Researcher: The target is the addiction module antitoxin from Pseudomonadota.

Target sequence: MKLAWTRRALNDLRRIADHIAADNPTAARALVEDIRPRAMNLQRFPLIGRIGGYQDTRELVVHKNYLLTYRLRGDEVQVLQVWHAAQRRR

Starting minibinder: MEKEVRKMTEKVKDALESGHYDAEDLKRQVKQLMEAVKGDPKLLRRATAALILLEIVGPAQEAAKNQ

Computed backbone of the complex, before any changes:
Amino acid sequence: MKLAWTRRALNDLRRIADHIAADNPTAARALVEDIRPRAMNLQRFPLIGRIGGYQDTRELVVHKNYLLTYRLRGDEVQVLQVWHAAQRRR
Amino acid sequence: MEKEVRKMTEKVKDALESGHYDAEDLKRQVKQLMEAVKGDPKLLRRATAALILLEIVGPAQEAAKNQ
Repeated sequence: MKLAWTRRALNDLRRIADHIAADNPTAARALVEDIRPRAMNLQRFPLIGRIGGYQDTRELVVHKNYLLTYRLRGDEVQVLQVWHAAQRRR
Repeated sequence: MEKEVRKMTEKVKDALESGHYDAEDLKRQVKQLMEAVKGDPKLLRRATAALILLEIVGPAQEAAKNQ
């Protein structure tokens, strides 16, 4: 399946990256190395995420305490949000 | 330079949302911006976040283009 990122998901990811880059460049690299392969794996295994809180959505843990919310639409896996489990989704 | 960092961040998000961009060229532009603002830690951080975004999202889109 094709992996697509919504504007909200890109904004979420940018804010997370900006926050982590301020604290530790090594942490920023770990973020990339964890999130990239797990998100790409959804292209082959779109059902590995658990059923999400919203209708027709699923959630996948991609980094310690970070989750993707995604849905399936046609031949696309659409990433809708990226969020921290200890914080409410924005 | 703050305006340029904001403009580049939006350009990266636009490109990744559409999937229609030259990944190596866009990375080059972001890296050039990072060099230009490396004397300003706040702007460097924001430009670095744009590069991180490209590094996370871009590889799947590049793999699809090369198929």

All structures and binding effects here are computed, not measured.

Is the first trial, E17D, R45Q and L53W in the binder, favourable for binding?

Modeller: No, it is predicted to be strongly unfavourable, so the starting design remains the template on which mutations are made. There, binder E17 and R45 form salt bridges with target R7 and D18, and binder L53 rests on target L13. The variant has no reliable placement. Lost charge pairing or tryptophan's bulk could be responsible.

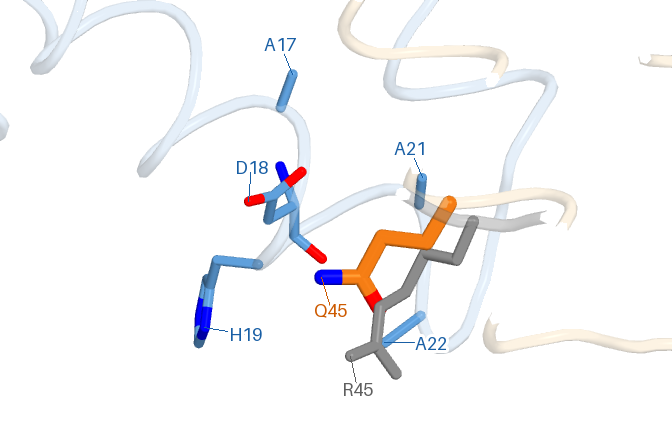
R45Q near target A17, D18, A21 and A22, with the old side chain gray, the new one orange and target residues blue. In every panel, a dashed line is a polar contact in that particular model; the text goes by what most predictions agree on, which may be fewer bonds.

Researcher: How do E55D and I56Q alter recognition of the target?

Modeller: Predicted recognition worsens greatly, with no dependable bound arrangement. Binder I56 sits against the target's hydrophobic W5, L13, V32 and I35, while binder E55 pairs with target R36. Polar glutamine probably suits that patch poorly, and the shorter aspartate may not reach the arginine.

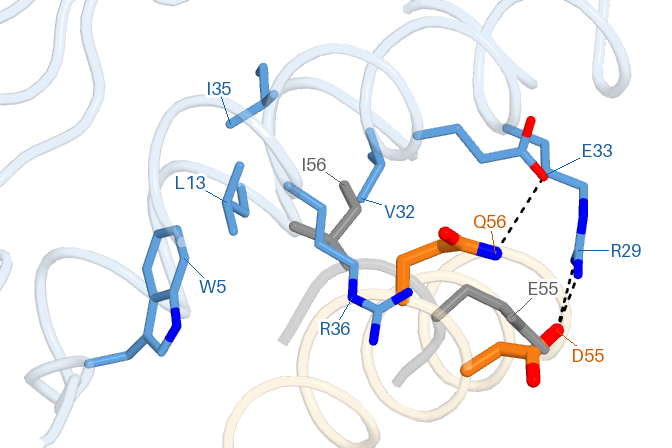
I56Q and E55D beside target W5, L13, V32, I35 and R36.

Researcher: What do D14L, R45M and L53P do to the binder's hold?

Modeller: The predicted hold is much reduced, and the new contacts are uncertain. The mutations remove the charges that pair binder D14 with target R7 and binder R45 with target D18. Proline may also distort the binder's third helix.

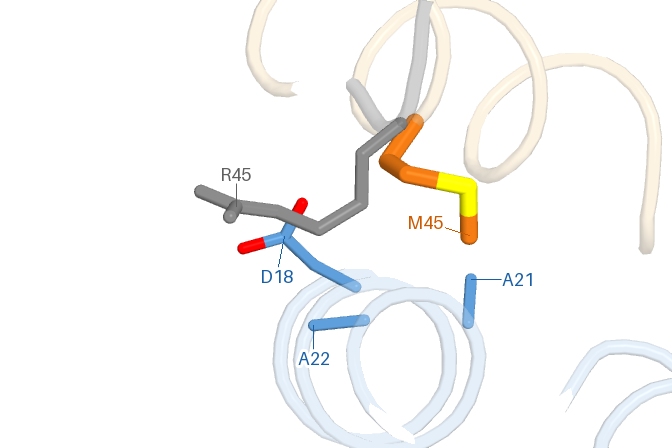
R45M laid onto the template's pose, near target D18, A21 and A22.

Researcher: Characterise the effect of E10P, R45S and E55M.

Modeller: Very unfavourable: predicted binding suffers, and no clear pose emerges. Binder E10, R45 and E55 form salt bridges with target R7, D18 and R36, respectively. None of the replacements is charged, and proline lands in the binder's first helix, so several causes are plausible.

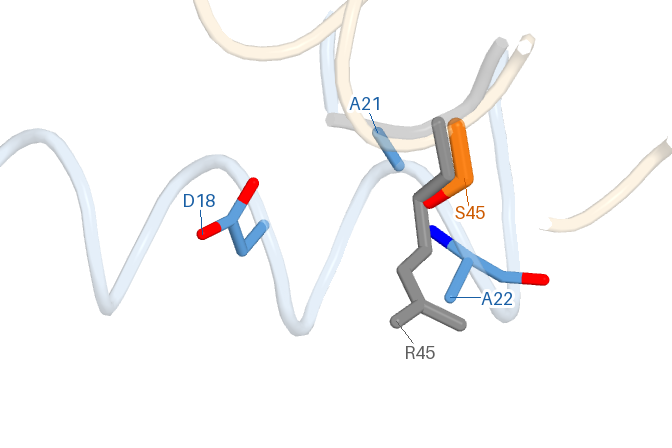
R45S beside target D18, A21 and A22.

Researcher: What is the binding outcome of D14W with L53V?

Modeller: Impaired binding is predicted. Binder D14's salt bridge to target R7 disappears, and tryptophan finds no lasting contact. Binder V53 keeps leucine's contact with target L13 and adds target R14, which binder T9 no longer meets. The lost bridge may explain the decline.

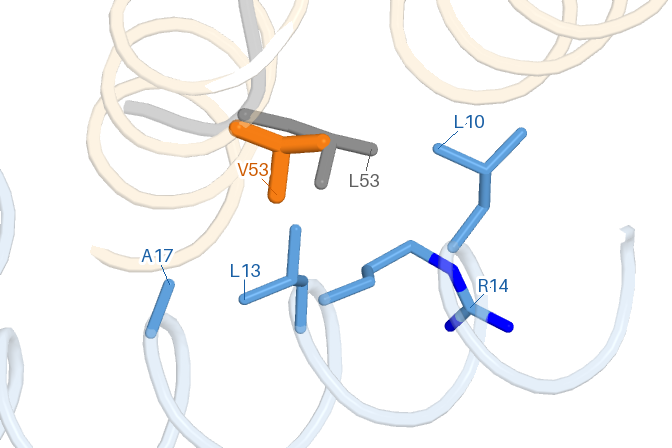
L53V among target L10, L13, R14 and A17.

Researcher: Are M8L, E17V and I52V favourable together?

Modeller: Yes, they are predicted to be favourable, and all three enter the template. Binder position 8 has no steady contact before or after. Binder V17 still lies against target R7, without glutamate's salt bridge. Binder V52 keeps target A17 and V32 but loses A28. These contacts don't explain the gain, though that particular bridge appears dispensable.

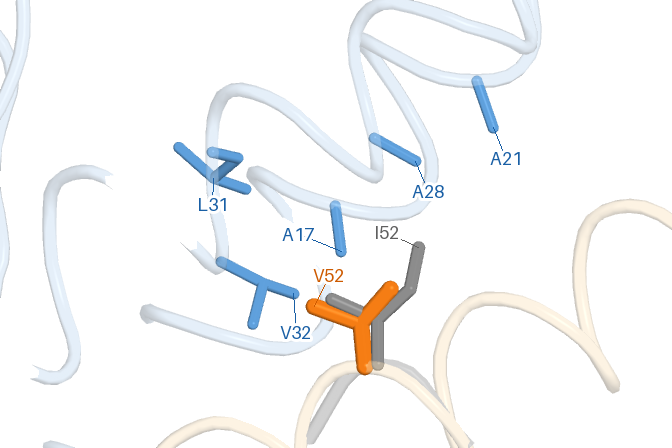
I52V near target A17, A28 and V32.

Researcher: How do K13M and L53A alter recognition?

Modeller: Recognition improves in the prediction, and both are carried forward. Binder K13 hydrogen-bonds to target N11 but puts a positive charge near target R14. Methionine instead lies against target R7, L10, N11 and R14, plausibly relieving repulsion while covering the arginines' hydrocarbon stems. Binder A53 only grazes target L13 and R14, where leucine makes fuller contact, and binder A49 trades target A17 for R14. Neither mutation can be credited alone.

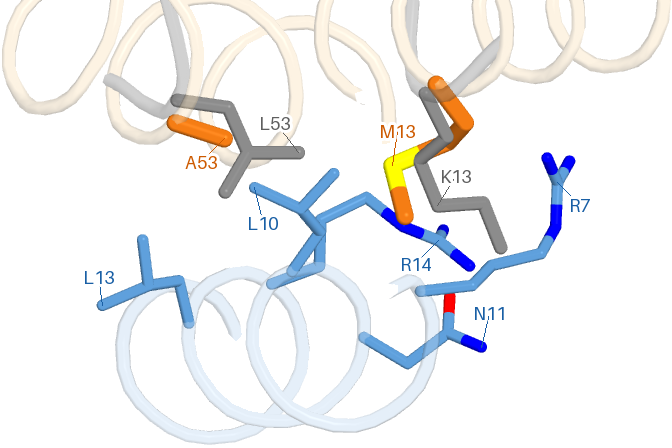
K13M and L53A beside target R7, L10, N11, L13 and R14.

Researcher: What happens to the hold with R45T, R46T and P59E?

Modeller: The modelled hold is sharply reduced, and the binder cannot be placed reliably. In the template, binder R45 pairs with target D18, binder R46 brushes it, and binder P59 rests on target R36. Removing both positive charges near that aspartate may be costly, though P59E could contribute.

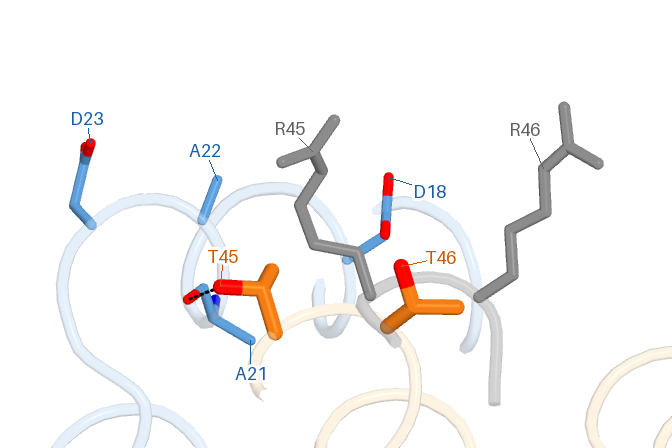
R45T and R46T near target D18, A21, A22 and D23.

Researcher: Characterise the effect of R46Y with V52I.

Modeller: Unfavourable: computed binding suffers greatly. Binder Y46 skims target R14 and D18, where arginine skims only D18. Isoleucine restored at binder position 52 meets target A17 and V32, just as valine does. Such similar contacts leave the large drop unexplained.

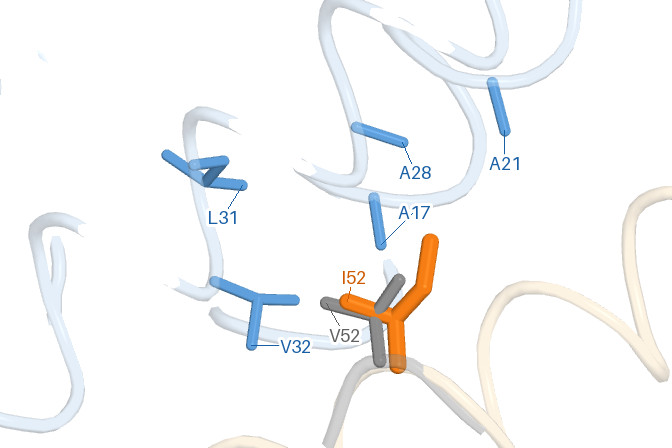
V52I near target A17, A28 and V32.

Researcher: What is the binding outcome of A50L with P59V?

Modeller: Improved binding is predicted, and both join the template. Binder V59 keeps proline's contact with target R36 and adds M40, while binder position 50 still only brushes target R14. Elsewhere, binder R45 gains a hydrogen bond to the backbone of target D18, and binder T9 and A60 lose target R14 and M40, respectively. Replacing proline may give a more regular helix and a better nonpolar fit, but the trial doesn't isolate it.

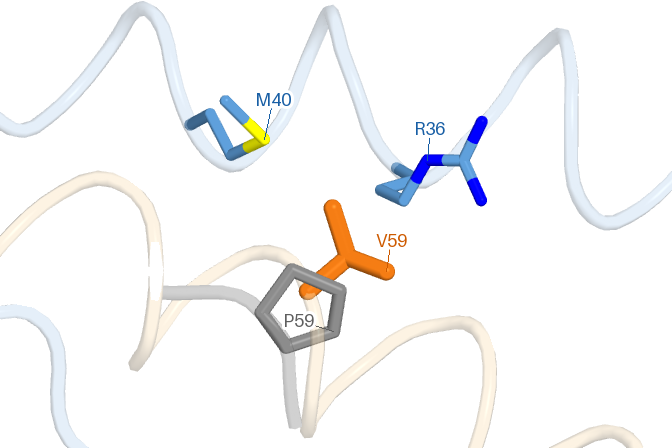
P59V beside target R36 and M40.

Researcher: Is the combination of L16M, V57W and A63W favourable?

Modeller: No, the prediction is strongly unfavourable, with no trustworthy pose. Binder L16 and V57 both meet target L10, and V57 also meets target W5. Binder A63 lightly touches target Q43. The tryptophans may be too large, particularly at the already engaged position 57.

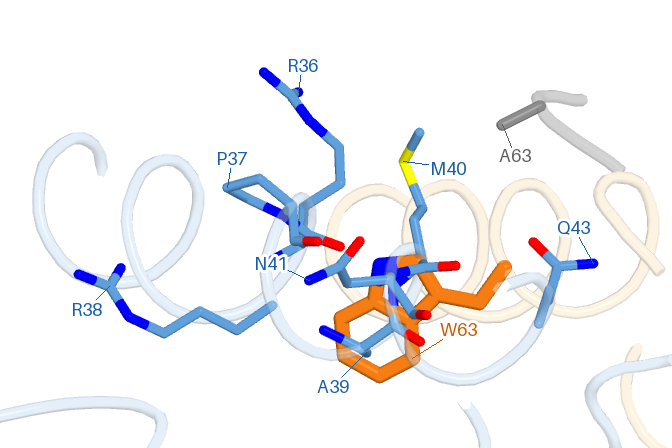
A63W laid onto the template's pose, near target R36, M40 and Q43.

Researcher: How do R45W and A49D alter recognition?

Modeller: Predicted recognition becomes far worse, and the bound arrangement is unresolved. Tryptophan cannot reproduce binder R45's salt bridge to target D18. Binder A49 fits against target R14, A17 and D18, so aspartate there would probably face a like charge at close range.

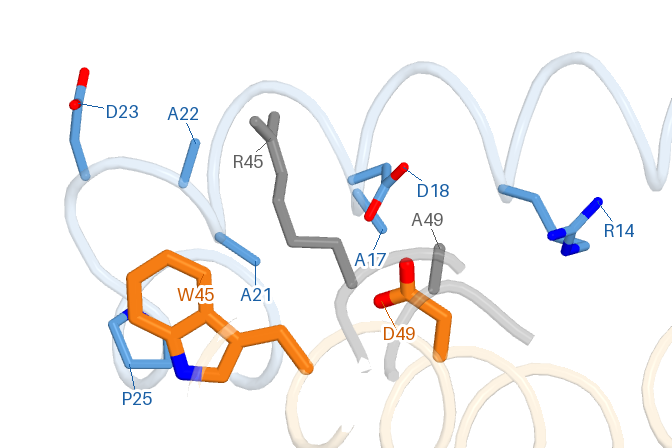
R45W and A49D beside target R14, A17, D18 and A22.

Researcher: What do L16V and V57G do to the hold?

Modeller: The hold is expected to be much weaker, with no convincing placement. Both mutations shrink binder side chains that cover target L10 and, for V57, target W5. That probably leaves hydrophobic surface uncovered, and glycine may also loosen the helix.

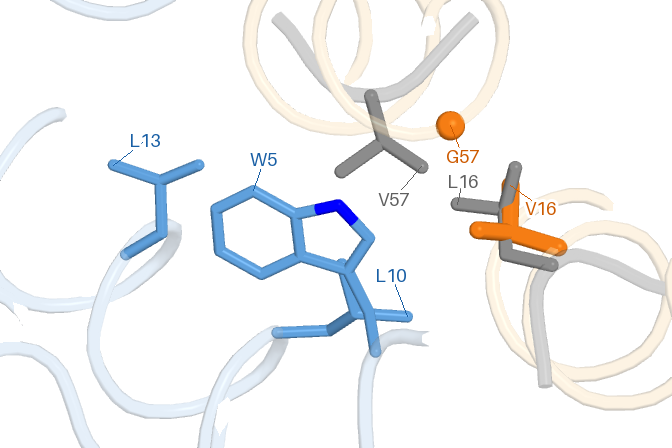
V57G and L16V near target W5, L10 and L13.

Researcher: Characterise the effect of M13Y with Q67N.

Modeller: Unfavourable: predicted binding suffers badly. Binder Y13 keeps methionine's contacts with target R7, L10 and N11 and hydrogen-bonds to N11 and R14, but no longer lies snugly against R14. Binder A53 gains contact with target L13 and R14. Binder position 67, at the chain's end, has no steady contact either way, so I suspect the rigid tyrosine fits less well than flexible methionine.

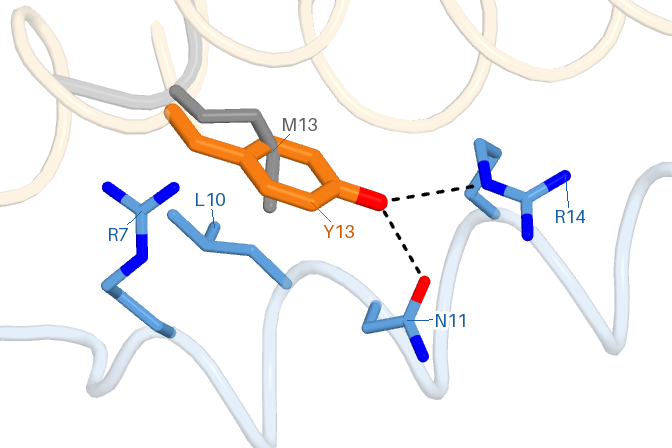
M13Y among target R7, L10, N11 and R14.

Researcher: What is the binding outcome of M13Q with Q67E?

Modeller: Severely impaired binding is predicted. Binder Q13 rests on target L10 and R14 and hydrogen-bonds to N11 and R14, but loses methionine's packing against R7 and N11. Binder T9 regains target R14, binder R45 loses its bond to the target backbone, and position 67 stays unengaged. The added hydrogen bonds apparently don't compensate for lost nonpolar contact.

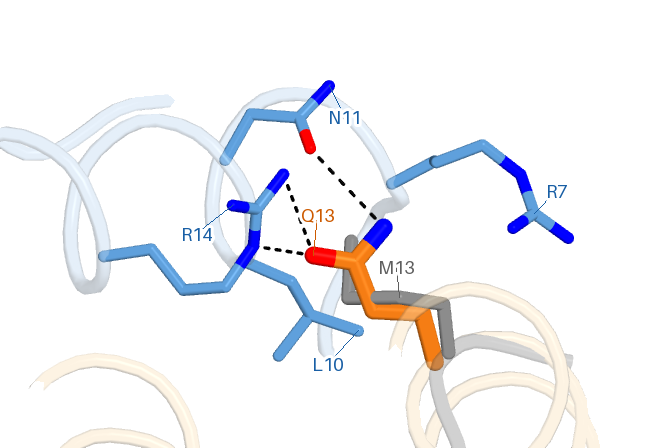
M13Q among target R7, L10, N11 and R14.

Researcher: Are D14F and R45M favourable together?

Modeller: No, they are predicted to be highly unfavourable, leaving the pose uncertain. Binder D14 and R45 pair with target R7 and D18, and R45 also bonds to D18's backbone. Nonpolar replacements can supply none of these interactions, which is a likely reason.

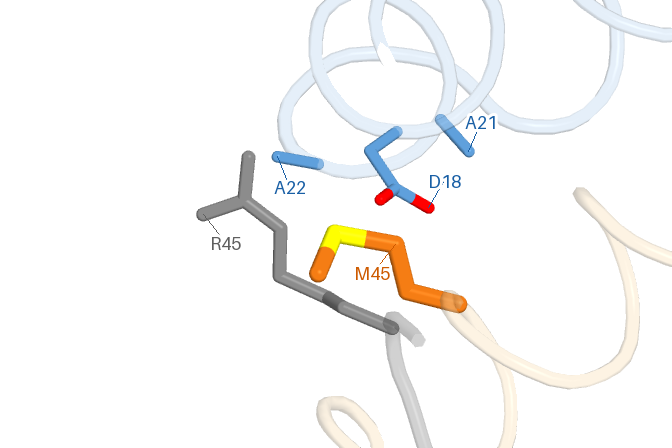
R45M beside target D18, A21 and A22.

Researcher: How do A49F and L50M alter recognition?

Modeller: Modelled recognition worsens greatly, with no reliable complex. Binder A49 sits close against target R14, A17 and D18, whereas binder L50 only grazes R14. Crowding by phenylalanine seems the likelier cause, although the two mutations aren't separated.

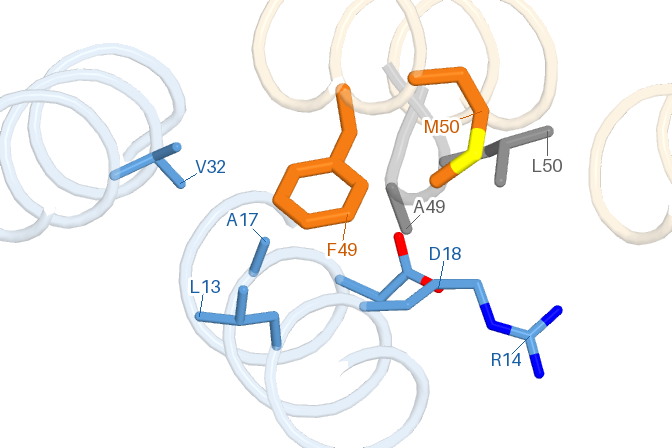
A49F and L50M near target L13, R14, A17 and D18.

Researcher: What happens to the hold with E10D and M13S?

Modeller: The predicted hold is reduced. Binder D10 lacks glutamate's salt bridge to target R7, and binder S13 scarcely reaches target R7, L10 and R14, which methionine covers. Binder T9 and L50 gain contact with target R14, while binder R45 loses its bond to the target backbone. Both replacements may simply be too short.

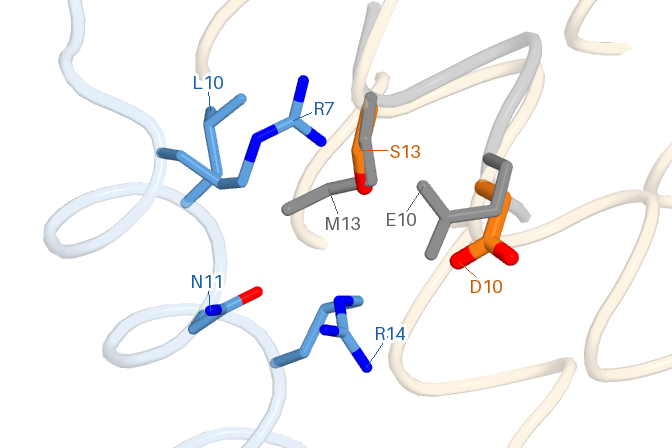
M13S and E10D beside target R7, L10, N11 and R14.

Researcher: Which design is best overall?

Modeller: The template carrying M8L, K13M, E17V, A50L, I52V, L53A and P59V. Its predicted binding is far better than the starting design's, and its interface is modelled with confidence.

Final sequence: MEKEVRKLTEKVMDALVSGHYDAEDLKRQVKQLMEAVKGDPKLLRRATALLVALEIVGVAQEAAKNQ

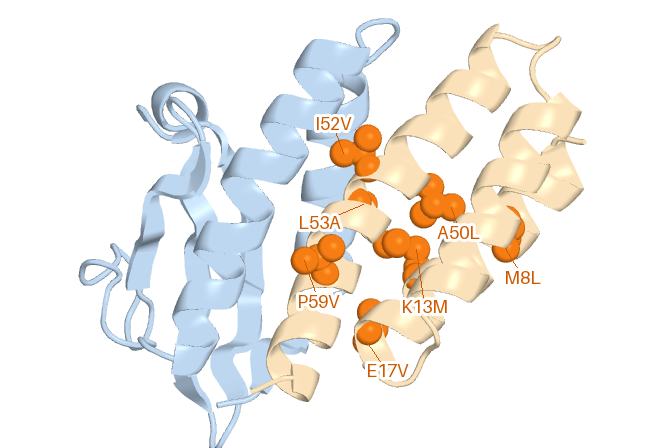
The final complex, with the target pale blue, the binder pale orange and side chains that differ from the start as orange spheres.

Researcher: What does this target want from a binder?

Modeller: The predictions favour nonpolar contact flanked by complementary charges, presented by the binder's first and third helices. Since every trial combines mutations, preferences at single positions are inferences.

On the first helix, they favour acidic E10 and D14 facing target R7, with V17 against it too, and L16 on target L10. Flexible, nonpolar M13 spans target R7, L10, N11 and R14.

On the third helix, they favour positive R45 against target D18 and small side chains at 49 and 53. Aliphatic V52, I56 and V57 together cover target W5, L10, L13, A17, V32 and I35, and binder V59 meets target R36 and M40. Binder E55 also touches target V32, and binder Q61 hydrogen-bonds to the backbone of target L3.

The predictions disfavour variants that lose binder R45 or the salt bridges from 10 and 14, introduce helical prolines, or put bulk or negative charge at 49. The same goes for glutamine at 56, tryptophan or glycine at 57, and polar replacements at 13, even those that add hydrogen bonds.